A binder for this site on NrdH-redoxin from Actinomycetota has to satisfy the exposed backbone of a β-strand while also fitting the nonpolar, polar and charged side chains of the helices and loops around it. The binder here was a nanobody.

Target sequence: MTCAPPTEIVVYWRPGCLFCSSLLRQLDGRGVPHCRVDIRQDPDGAARVRSVANGNETVPTVGIGPVMLVNPDIHTVLAAATEHVPHAVPDGYEPPQPGRFGRWLLSKLSGTPST

Starting nanobody: EVQLLESGGGEVQPGGSLRLSCAASGFTISNYDMSWYRQAPGKQREWVSTINLGGGTYYAESVKGRFTISRDNAKNTLYLQMSSLRAEDTAVYYCAAGRRVRGPGGRYYVLRYDYWGQGTLVTVKP

The predicted pose of the binder on its target:
């Protein structure tokens, strides 16, 4: 299991996880470069997931630059990637307009300091 | 102003020990997930250890049993006690403070490491 540098998006997954398969397929279909870490075969990957998921091995979990996302959907991954690793996002991708929940989530991600 | 300032790095022989400190200002560390990362020359930054809001501690497998993360809330300082050091532990060590947010229904989280220190160099001589 090898993440080749400089991989900016890391997906922690395990065999048999339907949410993982769905997310990985969507990343592939959109041409988003990413690295996959099978937590059943990578004890460091499993430990990392437990560190952000309160001791649980919740997958999929996605690392994107300074951000860890526990069980995200594709749109959350791409929004975080656009903000934190924009060069990894395909040219011309525009995130969907957030609905009520999406706006709430983005407000929690956007800790912009005041001037 | 938020700052994280690491100290305690230096040169040490294999098998030796060091204690790293990370002094925080502008925020209260007990309200954050606090982590150590390290970056060896020519390599990607890698996670080392985390102490979460509830005091749970987590370690990368390569350091488990040799490193201990802790914090002193009165001094607003995070620590990493390193022992049985090896050449492969040579790196610049960074502390980081992260915040987590749950979505409605608890389906997913966002954890963002918003604050990083400048790093302190640890060199384990061959």
């Amino acid at each position: 299991m090898t993440c080749a540098p400089p991989t900016e998006i890391v997906v922690y997954w395990r065999p048999g996880c339907l949410f993982c398969s769905s997310l990985l397929r969507q990343l592939d279909g959109r041409g988003v470069p990413h690295c996959r870490v099978d937590i059943r075969q990578d004890p460091d990957g499993a430990a990392r997931v437990r560190s952000v998921a309160n001791g649980n091995e919740t997958v999929p979990t996605v690392g994107i630059g300074p951000v860890m996302l526990v069980n995200p959907d594709i749109h959350t991954v791409l929004a975080a990637a656009t903000e934190h690793v924009p060069h990894a996002v395909p040219d011309g991708y525009e995130p969907p307009q957030p609905g009520r929940f999406g706006r709430w989530l983005l407000s929690k991600l956007s800790g912009t300091p005041s001037t | 102003e938020v700052q994280l300032l690491e100290s305690g790095g230096g040169e040490v022989q294999p098998g030796g020990s060091l204690r790293l400190s990370c002094a925080a200002s502008g925020f209260t560390i007990s309200n954050y997930d606090m982590s150590w990362y390290r970056q060896a020359p020519g390599k990607q930054r890698e996670w080392v250890s985390t102490i979460n809001l509830g005091g749970g501690t987590y370690y990368a497998e390569s350091v488990k049993g040799r490193f201990t993360i802790s914090r002193d809330n009165a001094k607003n300082t995070l620590y990493l006690q390193m022992s049985s050091l090896r050449a492969e532990d040579t790196a610049v060590y960074y502390c980081a403070a992260g915040r987590r947010v749950r979505g409605p229904g608890g389906r997913y989280y966002v954890l963002r490491y918003d604050y990083w220190g400048q790093g302190t160099l640890v060199t384990v001589k061959p």

All structures and outcomes were computed, by comparing predicted interfaces, and none was measured. Residues are numbered sequentially along each chain, without an antibody scheme.

In the starting model, the nanobody's CDR3 loop paired with the backbone of target Pro66, Met68 and Val70, while its framework and CDR2 lay against the target helix bearing Arg48 and Ser51. Each step was compared with the baseline, the best design so far.

Step 1, Thr50Arg/Val101Asp, changed a CDR2 threonine that grazed target Arg48 and Ser51, and a CDR3 valine resting on target Trp104 and Lys108. The predicted loss was large, and no reliable pose emerged. Arginine may have been repelled by target Arg48, or aspartate may have suited the tryptophan poorly.

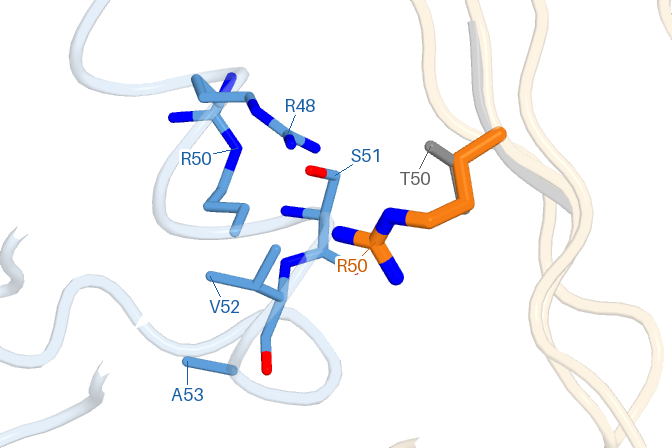
Thr50Arg laid onto the baseline pose near target Arg48 and Ser51, with the old side chain gray, the new one orange and target residues blue. Only one of the repeated predictions is pictured each time, with dashes for its possible hydrogen bonds; the discussion ignores those that don't recur across predictions.

Step 2, Tyr59Asp, replaced a CDR2 residue only marginally in contact with target Ala47. The variant scored far below the baseline and could not be placed confidently. So light a contact explains little, though the ring may have supported the nanobody's own structure.

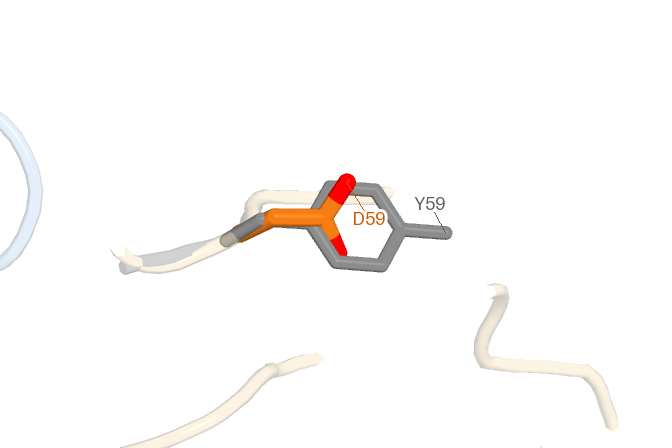
Tyr59Asp laid onto the baseline pose, with no target residue near enough to draw.

In step 3, Arg100Tyr/Tyr109Val, the original arginine hydrogen-bonded to target Asn54 and the Val52 backbone, while the original tyrosine met target Val70 through packing and backbone pairing. The modelled interaction became much weaker, with no dependable pose. Losing the arginine's bonds was a plausible cause, but neither mutation was isolated.

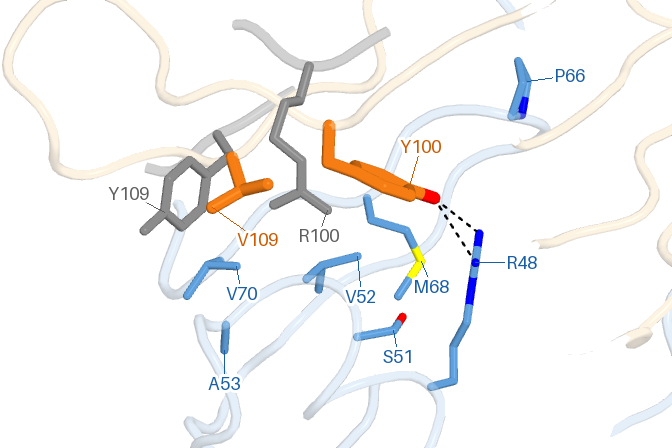
Arg100Tyr/Tyr109Val with target Val52, Met68 and Val70.

Step 4, Val101Tyr/Leu111Met, altered the valine against target Trp104 and Lys108, and a leucine that touched target Val52 and paired with the Met68 backbone. The pair was predicted to be tolerated, without gain, and was not kept. Tyrosine retained the valine's partners, while methionine kept the backbone bond but lost the packing. New contacts elsewhere, including binder Val110 against target Val67, may have compensated.

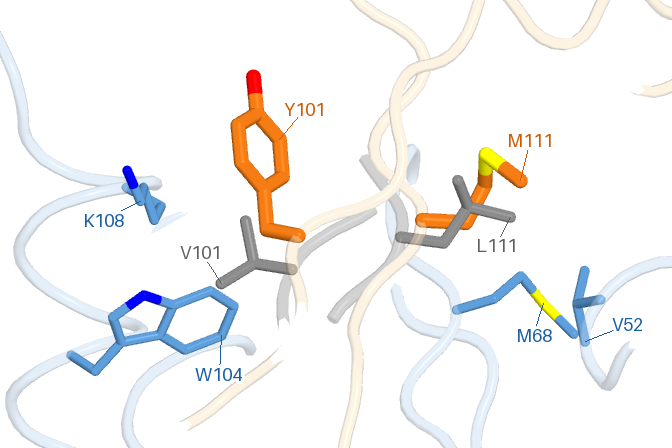
Val101Tyr/Leu111Met with target Val52, Met68, Trp104 and Lys108.

Step 5, Tyr59Met/Val110Phe, changed the tyrosine near target Ala47 and a valine nestled among target Leu69, Leu105 and Leu109. This was a far poorer predicted binder, of uncertain pose. Phenylalanine may have crowded the leucines, or binder position 59 may have needed its ring.

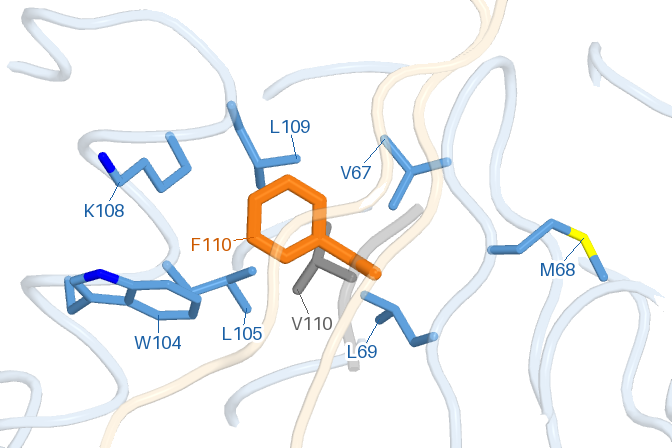
Val110Phe among target Leu69, Leu105 and Leu109.

Step 6, Gly103Ser/Tyr113His, replaced a glycine skimming target Phe101 and Trp104, and a tyrosine whose backbone bonded to that of target Pro66. A predicted loss followed, and the contacts could not be assigned. Either glycine's flexibility or tyrosine's larger ring might have helped to seat CDR3.

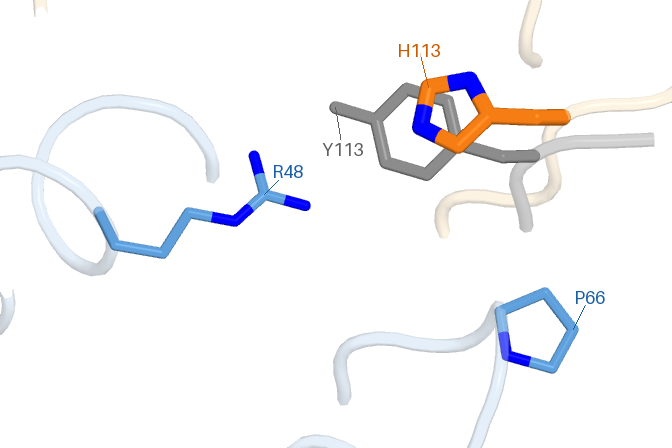
Tyr113His beside target Arg48 and Pro66.

Step 7, Arg107His, changed a CDR3 residue that only brushed target Val70 and Asn71. It was predicted to be severely damaging and left no trustworthy pose. The arginine's sparse contacts did not account for this.

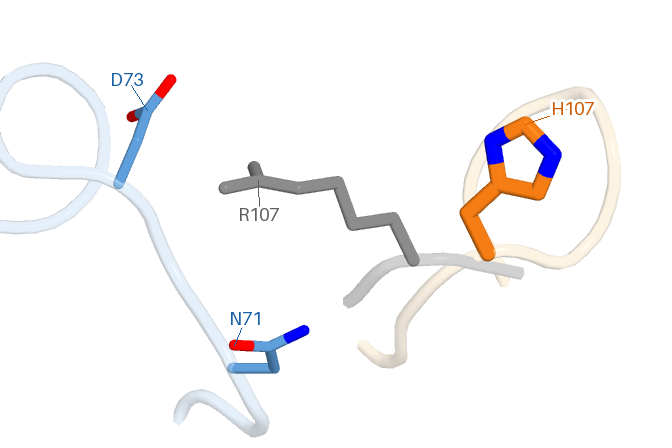
Arg107His near target Asn71 and Asp73.

Step 8, Arg100Met/Arg107Ile, put nonpolar residues in place of the arginine bonded to target Val52 and Asn54 and the one near target Asn71. The design scored far below the baseline, its placement unresolved. Methionine cannot reproduce arginine's side-chain hydrogen bonds, although step 7 suggested that changing position 107 could have been enough.

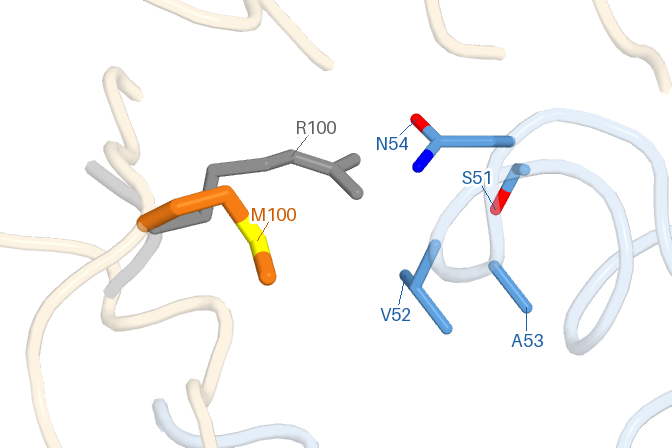
Arg100Met beside target Val52 and Asn54.

Step 9, Leu111Asp, introduced a charge where leucine lay against target Val52 and paired with Met68. The modelled interaction weakened, and no pose was convincing. Stripping water from a carboxylate beside a nonpolar surface was probably costly, a penalty that the methionine of step 4 would have avoided.

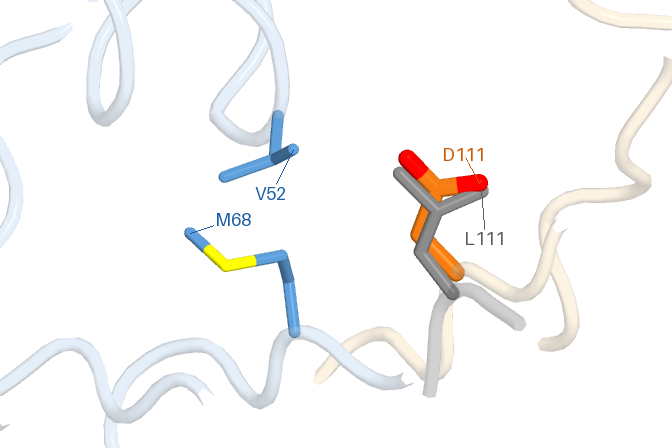
Leu111Asp with target Val52 and Met68.

Step 10, Asp33Asn/Pro104Gln, involved a CDR1 aspartate just reaching target Ser51 and a CDR3 proline lying against target Phe101 and Trp104. The result was a large predicted loss without a reliable complex. Proline's rigidity and fit to the aromatic rings may have mattered, as may the aspartate's charge.

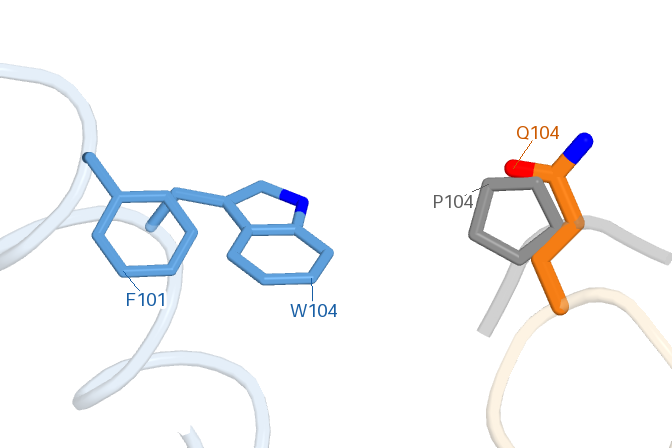
Pro104Gln beside target Phe101 and Trp104.

Step 11, Asp33Ile, changed only that aspartate near target Ser51. The variant was a much poorer predicted binder and had no well-defined pose. The faint contact offered no explanation, but both replacements tried here removed a negative charge, which might have helped to organize the arginine-rich CDR3.

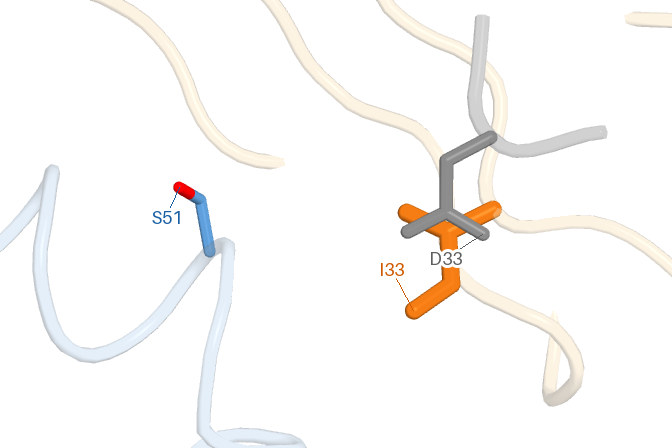
Asp33Ile near target Ser51.

Step 12, Tyr59Phe/Tyr108Gln, altered the tyrosine near target Ala47 and another that leaned on target Asn71, Pro72 and Phe101. It brought a predicted gain, and both mutations entered the baseline. Phe59 still hardly reached the target, but kept the ring that aspartate and methionine had lacked. Gln108 stayed against target Pro72 and hydrogen-bonded to target Thr76, while binder Tyr109 gained a bond to the target Val52 backbone. The new polar contacts may have helped, though this step could not separate the mutations.

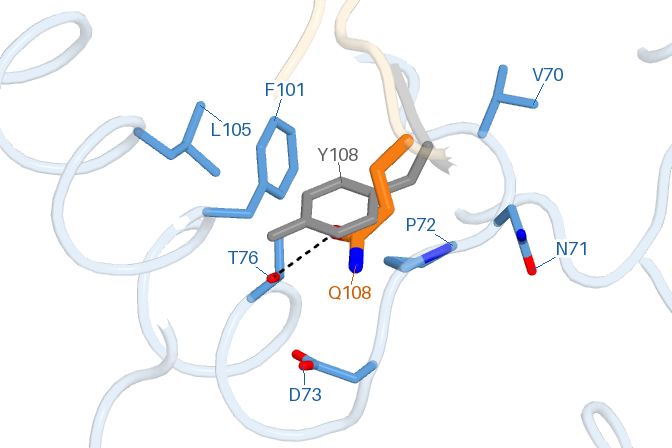
Tyr108Gln with target Asn71, Pro72, Thr76 and Phe101.

Step 13, Tyr109Leu, replaced the tyrosine that now bonded to target Val52 as well as pairing with and touching Val70. The variant scored above the baseline and took its place. Leucine gave up the Val52 bond but preserved the Val70 contacts. Binder Arg112 regained a bond to the backbone of target Leu109, and binder Tyr113 settled against target Pro66. A smaller nonpolar side chain perhaps let the loop lie better along the strand.

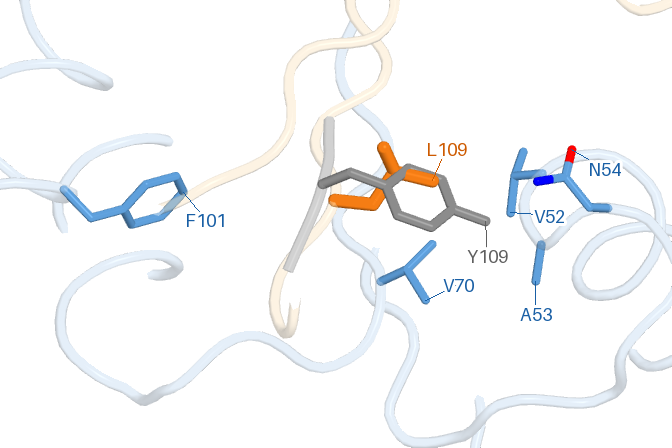
Tyr109Leu with target Val52, Asn54 and Val70.

Step 14 was Arg100Thr/Tyr113Leu. In the baseline, the arginine bonded to the target Val52 backbone, and the tyrosine bonded to target Arg48 besides meeting Pro66. The modelled interaction became far weaker. Leucine kept the Pro66 contacts but not the Arg48 bond, threonine scarcely reached Val52, and binder Gln108 lost a bond it had made to the target Asp73 backbone. These missing hydrogen bonds probably outweighed new packing between binder Leu111 and target Met68.

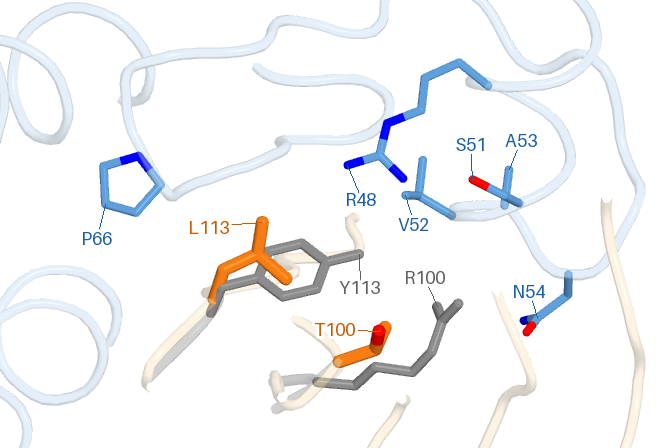
Arg100Thr/Tyr113Leu with target Arg48, Val52 and Pro66.

Step 15, Gln108Tyr, restored the starting residue where glutamine touched target Pro72 and bonded to Asp73 and Thr76. The reversal was predicted to be highly damaging. Tyrosine made only glancing contact with target Val70, Asn71 and Thr76, and binder Tyr113 lost its packing against target Pro66. This isolated the value of glutamine in this background, which likely lay in its amide's hydrogen bonds.

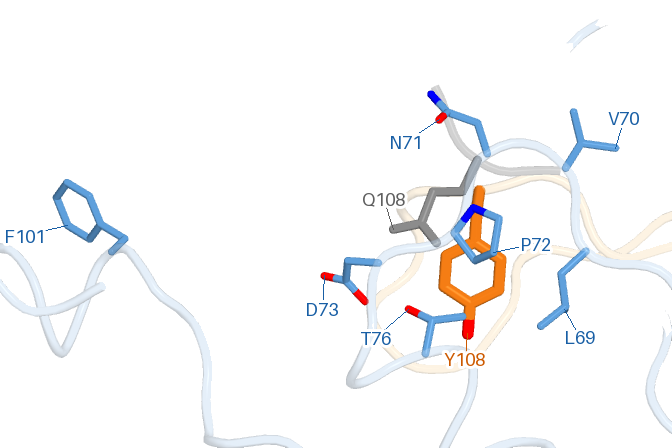
Gln108Tyr with target Pro72, Asp73 and Thr76.

Step 16, Gln108Asn/Leu111Ile, shortened the side chain bonded to target Asp73 and Thr76 and reshaped the one against target Val52. A large predicted loss resulted. Isoleucine kept the leucine's contacts, whereas asparagine lost the hydrogen bonds and rested on target Phe101. Binder Tyr113 again lost its packing. The shorter amide probably could not reach its partners, although isoleucine may have contributed.

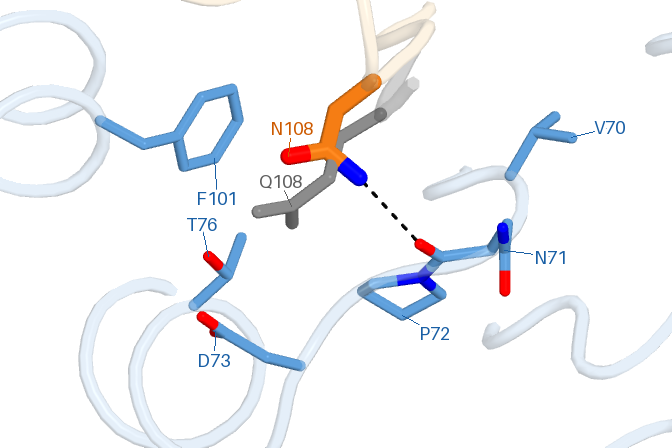
Gln108Asn with target Asp73, Thr76 and Phe101.

The best design was that of step 13, carrying Tyr59Phe/Tyr108Gln/Tyr109Leu. It was a far better predicted binder than the start, with an interface modelled at moderate confidence.

Final sequence: EVQLLESGGGEVQPGGSLRLSCAASGFTISNYDMSWYRQAPGKQREWVSTINLGGGTYFAESVKGRFTISRDNAKNTLYLQMSSLRAEDTAVYYCAAGRRVRGPGGRQLVLRYDYWGQGTLVTVKP

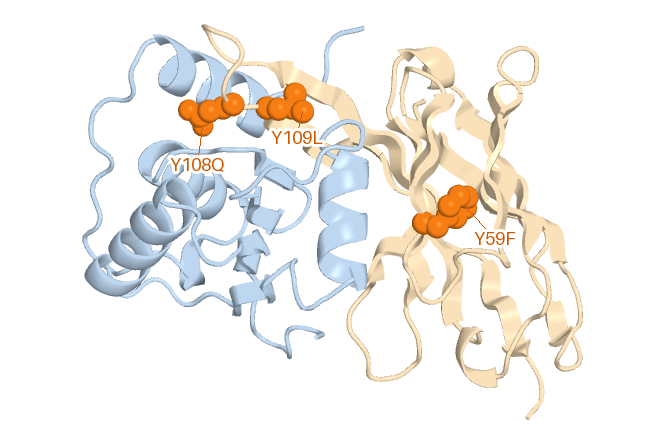
The final complex, with the target pale blue, the binder pale orange and the side chains of Tyr59Phe/Tyr108Gln/Tyr109Leu as orange spheres.

The predictions favored a binder whose CDR3 backbone at positions 109, 111 and 113 paired with target Val70, Met68 and Pro66, while binder Tyr37, Trp47, Tyr58 and Glu61, never varied, held the neighboring helix. The clearest preferences were glutamine at 108, reaching target Asp73 and Thr76, and leucine over tyrosine at 109. Binder position 111 suited a nonpolar side chain, and 59 apparently an aromatic one. Paired mutations argued more tentatively for keeping the binder's hydrogen-bonding Arg100 and Tyr113 and its compact, nonpolar Pro104 and Val110. The predictions disfavored aspartate at 59 or 111, as well as every replacement tried for binder Asp33 and Arg107, however lightly those residues touched the target.